# Designing a minibinder for UPF0178 protein D1F64_03540

The target is the bacterial UPF0178 protein D1F64_03540.

Target sequence: MTEIFVDADACPVKDEVVRVGERHGLVMHFVSNQWMRLDDSPLVKRVIVPDGPDMADDWIVEHIAGADVAITTDIPLAARCMEKAARVLGPTGKPFTEDSIGMALAMRELHQQLRDSGEMMGGNRGFTRQDRSRFLSALENMVQAAKRG

Starting binder sequence: SEEERELKRLNRKFFLLAIRFTRIMKNGGSKEQKEALIRDMRELREEYRNFPDQTEGVKMRIIILTAFIELLKQ

Here is the predicted structure of the unmutated complex.
């Protein structure tokens, strides 16, 4: 049975995930090293992991399976989930595909090997109402696909 | 579409090799693991070189595999 795993650090679509997951009766795991304000739904599970690099990522990968859906912007996490045949969707409604994820991972790794410094500017580009709507449609489609096989 | 299916097969191989590369760069790897990955990357690179439609995506993957091989030799 399909479950949803959310990399919940700075996730702007938690309400949208709950809305789709509740409609389909799916367990939803919101994973973070920080406390999260979430609905009291019995399908919503808060998973608080210890501080440390990759702690949330490792938890998600350990528990996710091929029928499941992950929500994340993190390319290495997305790749690890997809290696287990799970489907992965970003908060802006863009799914990761096998064709695109290999290139994205490879380019990230090359940049990391060639440039061992350089800080990514923090903060999100503006998250729009259109992003939210696109995410809802994409998650609905992805959940329906996951449930079929 | 036979060419599309073949390209997807190669791109899946590329994806899995990129995961193996990332793991070695993060966690280290034995000499045997690095040599095996180099062999697999050389094989995939040749499959891309022989692919009929040399799109920008195919060409970039060849370049990336070459760079990965050189990094593994270090």
């Amino acid at each position: 049975m399909t479950e949803i795993f959310v990399d919940a650090d700075a996730c702007p679509v938690k309400d949208e995930v709950v809305r789709v997951g509740e409609r389909h009766g799916l367990v939803m795991h919101f994973v973070s090293n920080q406390w999260m304000r979430l609905d009291d739904s019995p399908l919503v599970k808060r998973v608080i992991v210890p501080d440390g690099p990759d702690m949330a990522d490792d938890w998600i990968v350990e528990h996710i399976a091929g029928a499941d859906v992950a929500i994340t912007t993190d390319i290495p996490l997305a790749a690890r989930c997809m290696e287990k045949a799970a489907r992965v969707l970003g908060p802006t409604g863009k799914p990761f595909t096998e064709d695109s994820i290999g290139m994205a991972l490879a380019m990230r790794e090359l940049h990391q090997q060639l440039r061992d410094s350089g800080e990514m500017m923090g903060g999100n580009r503006g998250f729009t109402r259109q992003d939210r709507s696109r995410f809802l449609s994409a998650l609905e489609n992805m959940v329906q696909a996951a449930k079929r096989g | 579409s036979e060419e599309e299916r073949e390209l997807k097969r190669l791109n899946r191989k590329f994806f899995l090799l990129a995961i193996r590369f990332t793991r070695i760069m993060k966690n280290g790897g034995s000499k045997e693991q690095k040599e095996a990955l180099i062999r697999d990357m050389r094989e995939l690179r040749e499959e891309y070189r022989n692919f009929p439609d040399q799109t920008e995506g195919v060409k970039m993957r060849i370049i990336i595999l070459t760079a990965f091989i050189e990094l593994l030799k270090q």

All structures and binding outcomes described here are computed, not measured.

## Design 1

Computed for the binder substitutions p.Phe14Tyr, p.Ile19Lys, p.Thr22Arg and p.Phe68Val: much weaker binding. Originally, binder Phe14 and Phe68 cover target Gly102, Ala106 and Leu110, while binder Ile19 meets target Glu83 and binder Thr22 makes little contact. The variant cannot be placed reliably, so disrupted nonpolar packing is only a possible cause. The starting sequence remains the working design.

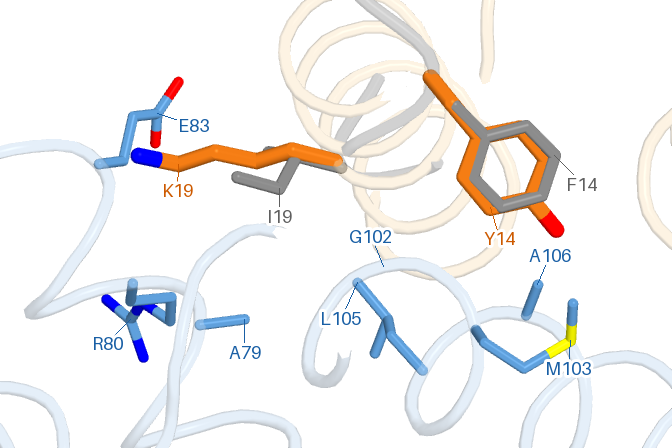
Substitutions p.Phe14Tyr and p.Ile19Lys are overlaid on the earlier pose (old side chains gray, new orange) near target Glu83, Gly102 and Ala106 (blue). The close-ups each come from a single predicted structure, whose polar contacts are dashed; the text follows the consensus of the predictions, so the two can differ.

## Design 2

The prediction for p.Ala18Thr with p.Ile19Leu is an improvement. Binder Ala18 only grazes the surface, whereas the larger threonine rests against target Leu105 and Ala106. Binder Leu19 keeps the contact with target Glu83 and adds target Leu105. Better coverage of that leucine may outweigh a lost contact between binder Ile64 and target Met107. Both substitutions are carried forward.

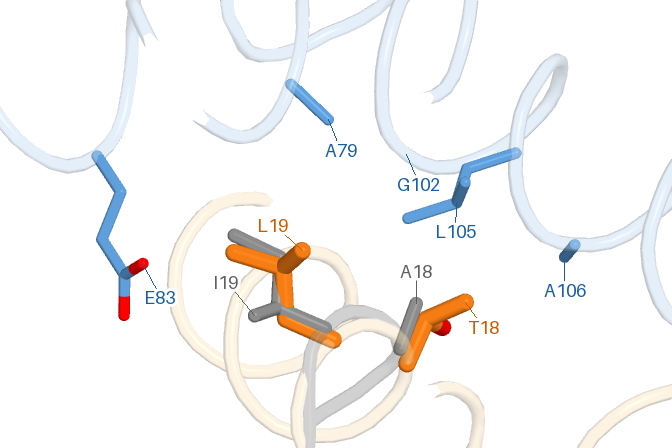
Substitutions p.Ala18Thr and p.Ile19Leu appear with target Glu83, Leu105 and Ala106.

## Design 3

When it comes to p.Phe15Leu and p.Thr22Val, predicted binding gets worse. Binder Leu15 retains target Ile101 and Gly102 but gives up target Ala79 and Met82. Binder Val22 replaces threonine's hydrogen bond to target Glu109 with packing against that residue and target Leu105. Either change could be responsible, and neither is kept.

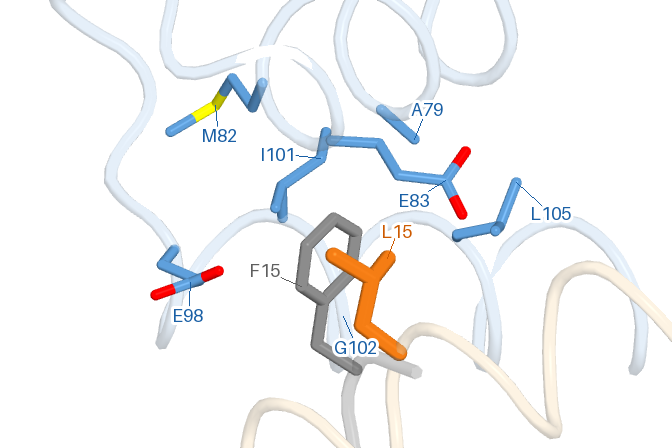
Substitution p.Phe15Leu appears with target Ala79, Met82 and Ile101.

## Design 4

With p.Phe15Leu, p.Thr22Ala, p.Glu46Gln and p.Arg61Lys, predicted affinity falls. Binder Leu15 loses target Met82, while binder Ala22 and Lys61 lack the earlier hydrogen bonds to target Glu109 and the target Asp99 backbone, respectively. Binder position 46 lies outside the interface. The salt bridge from binder Arg23 to target Glu83 also disappears, so polar losses may add up. The set is discarded.

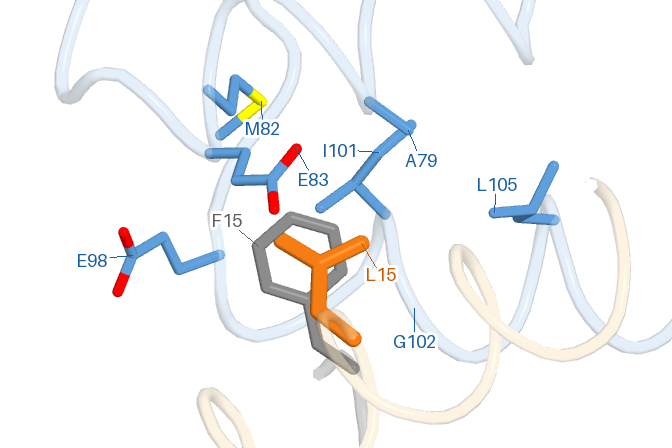
Target Ala79, Ile101 and Gly102 are drawn around p.Phe15Leu.

## Design 5

Against the working design, p.Lys8Phe with p.Leu19Phe is predicted to lose heavily. Binder Phe8 gains contact with target Glu98 and Asp99, and binder Phe19 shifts from target Glu83 to Arg80. Aromatic rings may cover these charged groups without compensating for the displaced water. Neither is kept.

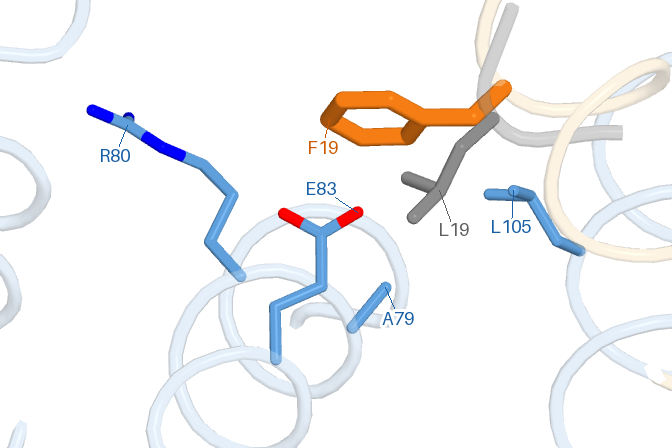
Substitution p.Leu19Phe appears with target Arg80, Glu83 and Leu105.

## Design 6

On trying p.Leu16Gln, p.Leu19Glu, p.Ile64Thr and p.Leu71Ala, modelled binding drops sharply, and no dependable pose emerges. All four reduce the binder's nonpolar surface, including Ile64, which otherwise lies against target Met103, Ala106 and Leu110. Binder Glu19 might also repel target Glu83. The working design stands.

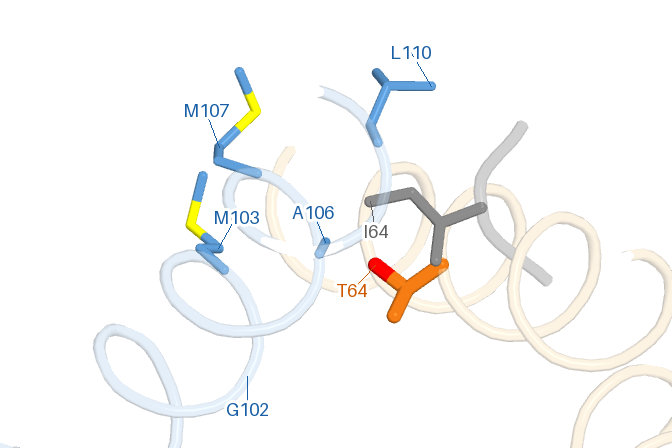
Substitution p.Ile64Thr is shown with target Met103, Ala106 and Leu110.

## Design 7

Computed for p.Asn11Gln and p.Met25Lys: essentially unaltered binding. Binder position 11 exchanges a hydrogen bond to target Asp99 for simple packing. Binder Lys25 touches target Gln113 as methionine does, plausibly because both are long and flexible. The pair is not adopted.

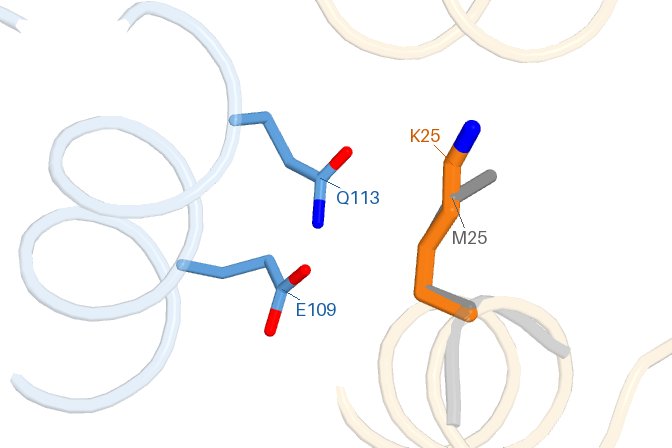
Substitution p.Met25Lys appears with target Glu109 and Gln113.

## Design 8

The prediction for p.Phe21Asp with p.Phe68Tyr is a large setback. At binder position 21, a ring resting on target Glu109 becomes a like charge beside it. Binder Tyr68 hydrogen-bonds to that glutamate, but both it and binder Ile64 lose target Leu110. Repulsion and poorer packing probably outweigh the new bond, and both substitutions are dropped.

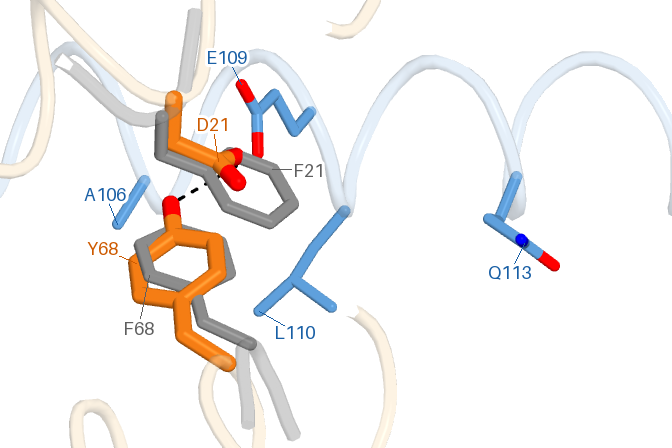
Substitutions p.Phe21Asp and p.Phe68Tyr appear with target Glu109 and Leu110.

## Design 9

As for p.Arg12Trp and p.Phe15Pro, predicted binding gets much worse, leaving the pose uncertain. Tryptophan cannot reproduce the salt bridge from binder Arg12 to target Glu98. Proline removes a well-packed ring and, lacking a backbone amide hydrogen, may distort the binder's first helix. Neither is retained.

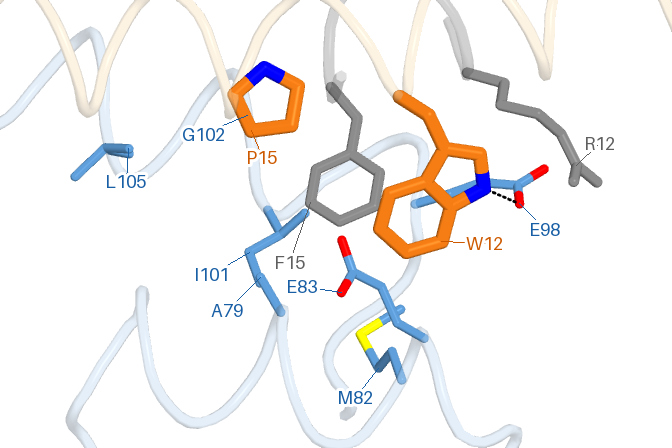
Substitutions p.Arg12Trp and p.Phe15Pro appear with target Met82, Glu98 and Ile101.

## Design 10

With p.Lys26Gln, p.Arg61Lys, p.Ala67Glu and p.Leu71Arg, predicted affinity rises. In the binder's third helix, Lys61 replaces a backbone hydrogen bond to target Asp99 with a salt bridge. Binder position 71 leaves target Gln113 to lie on target Leu110 and hydrogen-bond to the target Glu109 backbone. Binder Gln26 forfeits a salt bridge to target Asp54, while binder position 67 still only brushes target Leu110. The new polar contacts may explain the gain, though no substitution is isolated. All four enter the working design.

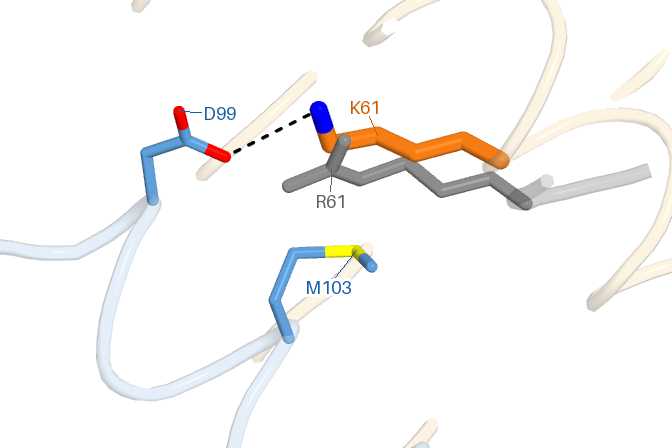
Substitution p.Arg61Lys appears with target Asp99 and Met103.

## Design 11

Against the working design, p.Phe15Tyr with p.Arg23Met is expected to lose by a wide margin. Binder Tyr15 loses target Met82 and Glu83, perhaps because its hydroxyl fits poorly. Binder Met23 cannot maintain the salt bridge to target Glu83, and binder Arg12 turns there, abandoning target Glu98. The pair is rejected.

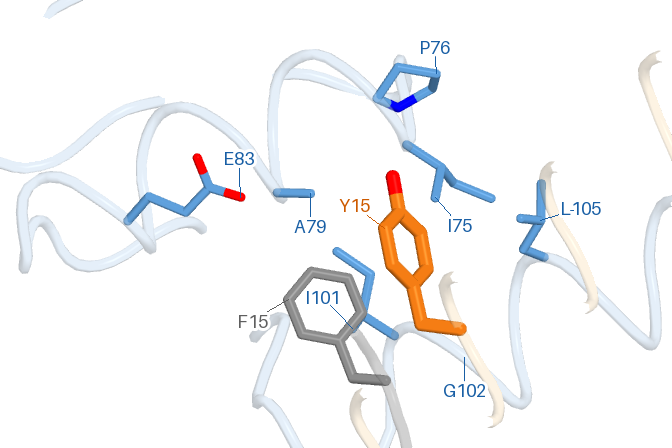
Substitution p.Phe15Tyr appears with target Ala79, Ile101 and Leu105.

## Design 12

On trying p.Arg12Glu and p.Glu67Lys, modelled binding drops steeply. Binder Glu12 puts a negative charge beside target Glu98 in place of a salt bridge, and binder Lys61 loses its bridge to target Asp99. Binder position 67 remains marginal, making the reversal at position 12 the likelier cause. Neither is kept.

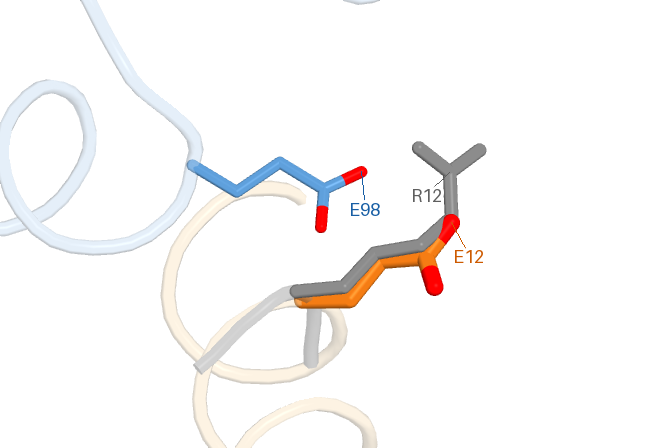
Substitution p.Arg12Glu is shown beside target Glu98.

## Design 13

Computed for p.Asn11Val and p.Arg71Lys: weaker binding. Binder Val11 sets a nonpolar group against target Glu98 and Asp99, where asparagine meets only the latter. Binder Lys71 keeps its charge and its contact with target Leu110 but loses the hydrogen bond to the target Glu109 backbone, suggesting that arginine's reach matters. The working design is unchanged.

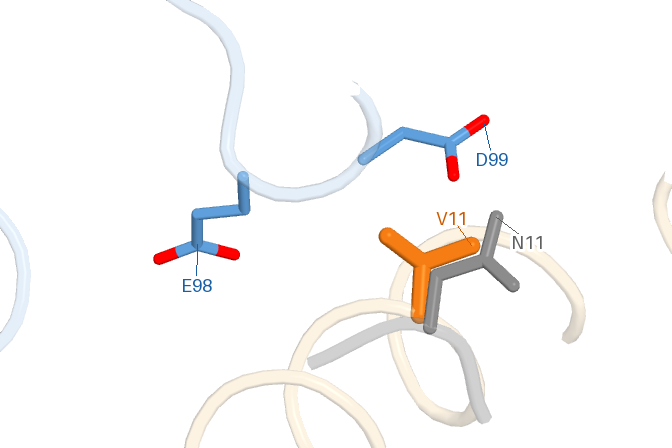
Substitution p.Asn11Val appears with target Glu98 and Asp99.

## Design 14

The prediction for p.Phe21Lys, p.Lys61Arg, p.Phe68Asn and p.Arg71Met is a major setback. Binder Lys21 trades ring packing for a salt bridge to target Glu109, while binder Arg61 reverts from a salt bridge to a backbone hydrogen bond at target Asp99. Binder positions 68 and 71 disengage from the patch around target Leu110. One new ion pair apparently cannot repay these losses, and the set is discarded.

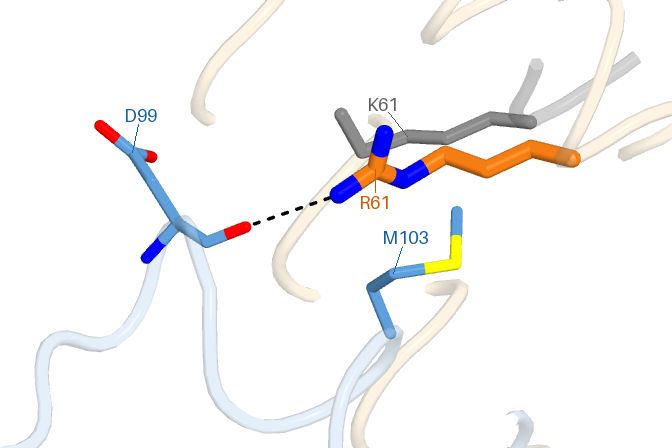
Substitution p.Lys61Arg appears with target Asp99 and Met103.

## Design 15

When it comes to p.Phe15Val and p.Thr22Ser, predicted binding gets far worse. Binder Ser22 hydrogen-bonds to target Glu109, but binder Val15 scarcely reaches target Ile101, Gly102 and Leu105, which phenylalanine covers. Binder Arg23 and Lys61 also lose their salt bridges. Valine is probably too short here, and neither substitution is kept.

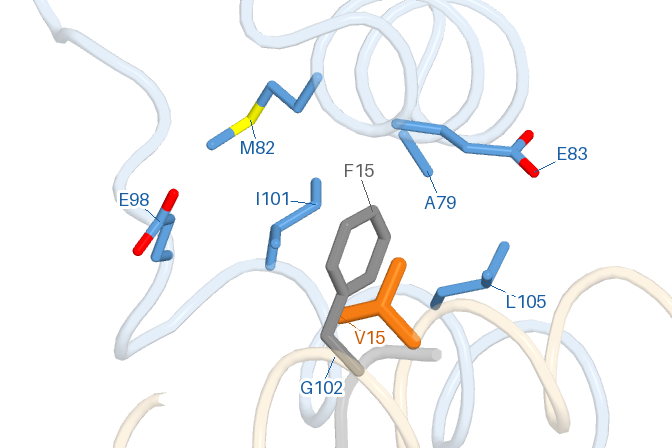
Substitution p.Phe15Val appears with target Ile101, Gly102 and Leu105.

## Design 16

With p.Phe15Leu and p.Met25Lys, predicted affinity rises. Binder Leu15 fits against target Ala79, Glu98, Ile101 and Gly102, releasing target Met82, Glu83 and Leu105. Binder Arg12 now hydrogen-bonds to the backbone of target Met82 and Glu83, and binder Leu16 reaches that glutamate. Binder position 25 stays peripheral, so the smaller residue at 15 may help by letting its neighbours approach.

The same leucine accompanies losses in designs 3 and 4, but those also replace binder Thr22 and start from an earlier working design. Here, both substitutions are carried forward.

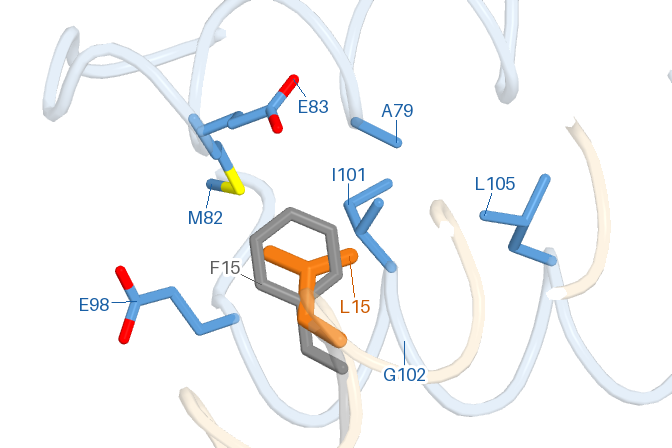
Target Ala79, Met82, Glu83 and Glu98 are drawn around p.Phe15Leu.

## Design 17

Against the working design, p.Asn11Ser with p.Leu19Phe is predicted to lose badly. Binder Ser11 adds a hydrogen bond to target Asp99, binder Phe19 keeps leucine's partners, and binder Leu15 loses target Ala79. These contacts hardly explain so large a loss, although phenylalanine at 19 also features in design 5 and may be too bulky. Neither is adopted.

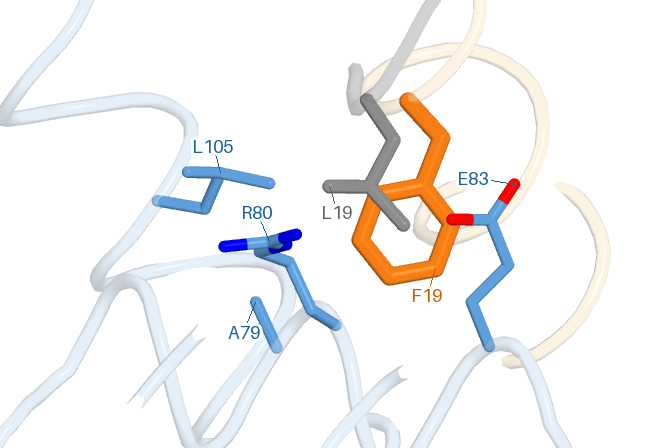
Target Ala79, Glu83 and Leu105 are drawn around p.Leu19Phe.

## What the target asks of a binder

Design 16 is the best overall, with predicted binding far better than at the start.

Final binder sequence: SEEERELKRLNRKFLLLTLRFTRIKQNGGSKEQKEALIRDMRELREEYRNFPDQTEGVKMKIIILTEFIERLKQ

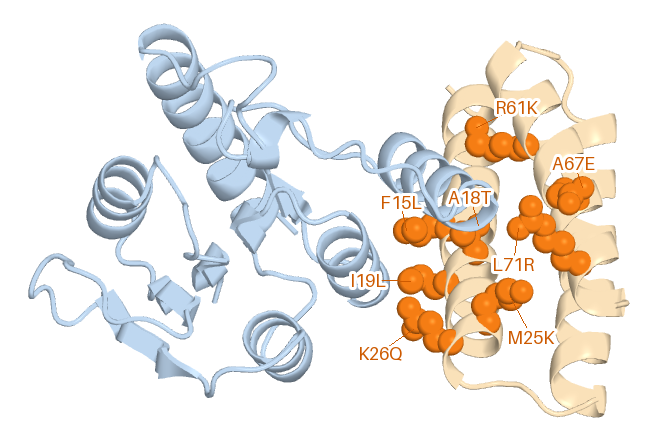
The final complex shows the target in pale blue, the binder in pale orange and the substituted side chains as orange spheres.

The predictions favor close packing along target Gly102, Met103, Leu105, Ala106 and Leu110. The binder supplies this through aromatic Phe14 and Phe68, aliphatic Leu15, Leu19 and Ile64, plus Thr18 and Met60. Binder Phe21 and Thr22 meet target Glu109 with a ring and a hydroxyl.

Around this core, they favor positive side chains: binder Arg12, Arg23 and Lys61 pair with target Glu98, Glu83 and Asp99, respectively, and binder Arg71 reaches the target Glu109 backbone.

Because the substitutions come in groups, individual preferences remain inferences. Within that limit, the predictions argue against acids at binder positions 12, 19 and 21, against valine, proline or tyrosine at 15, against phenylalanine at 19, and against smaller or more polar residues at 64 and 68.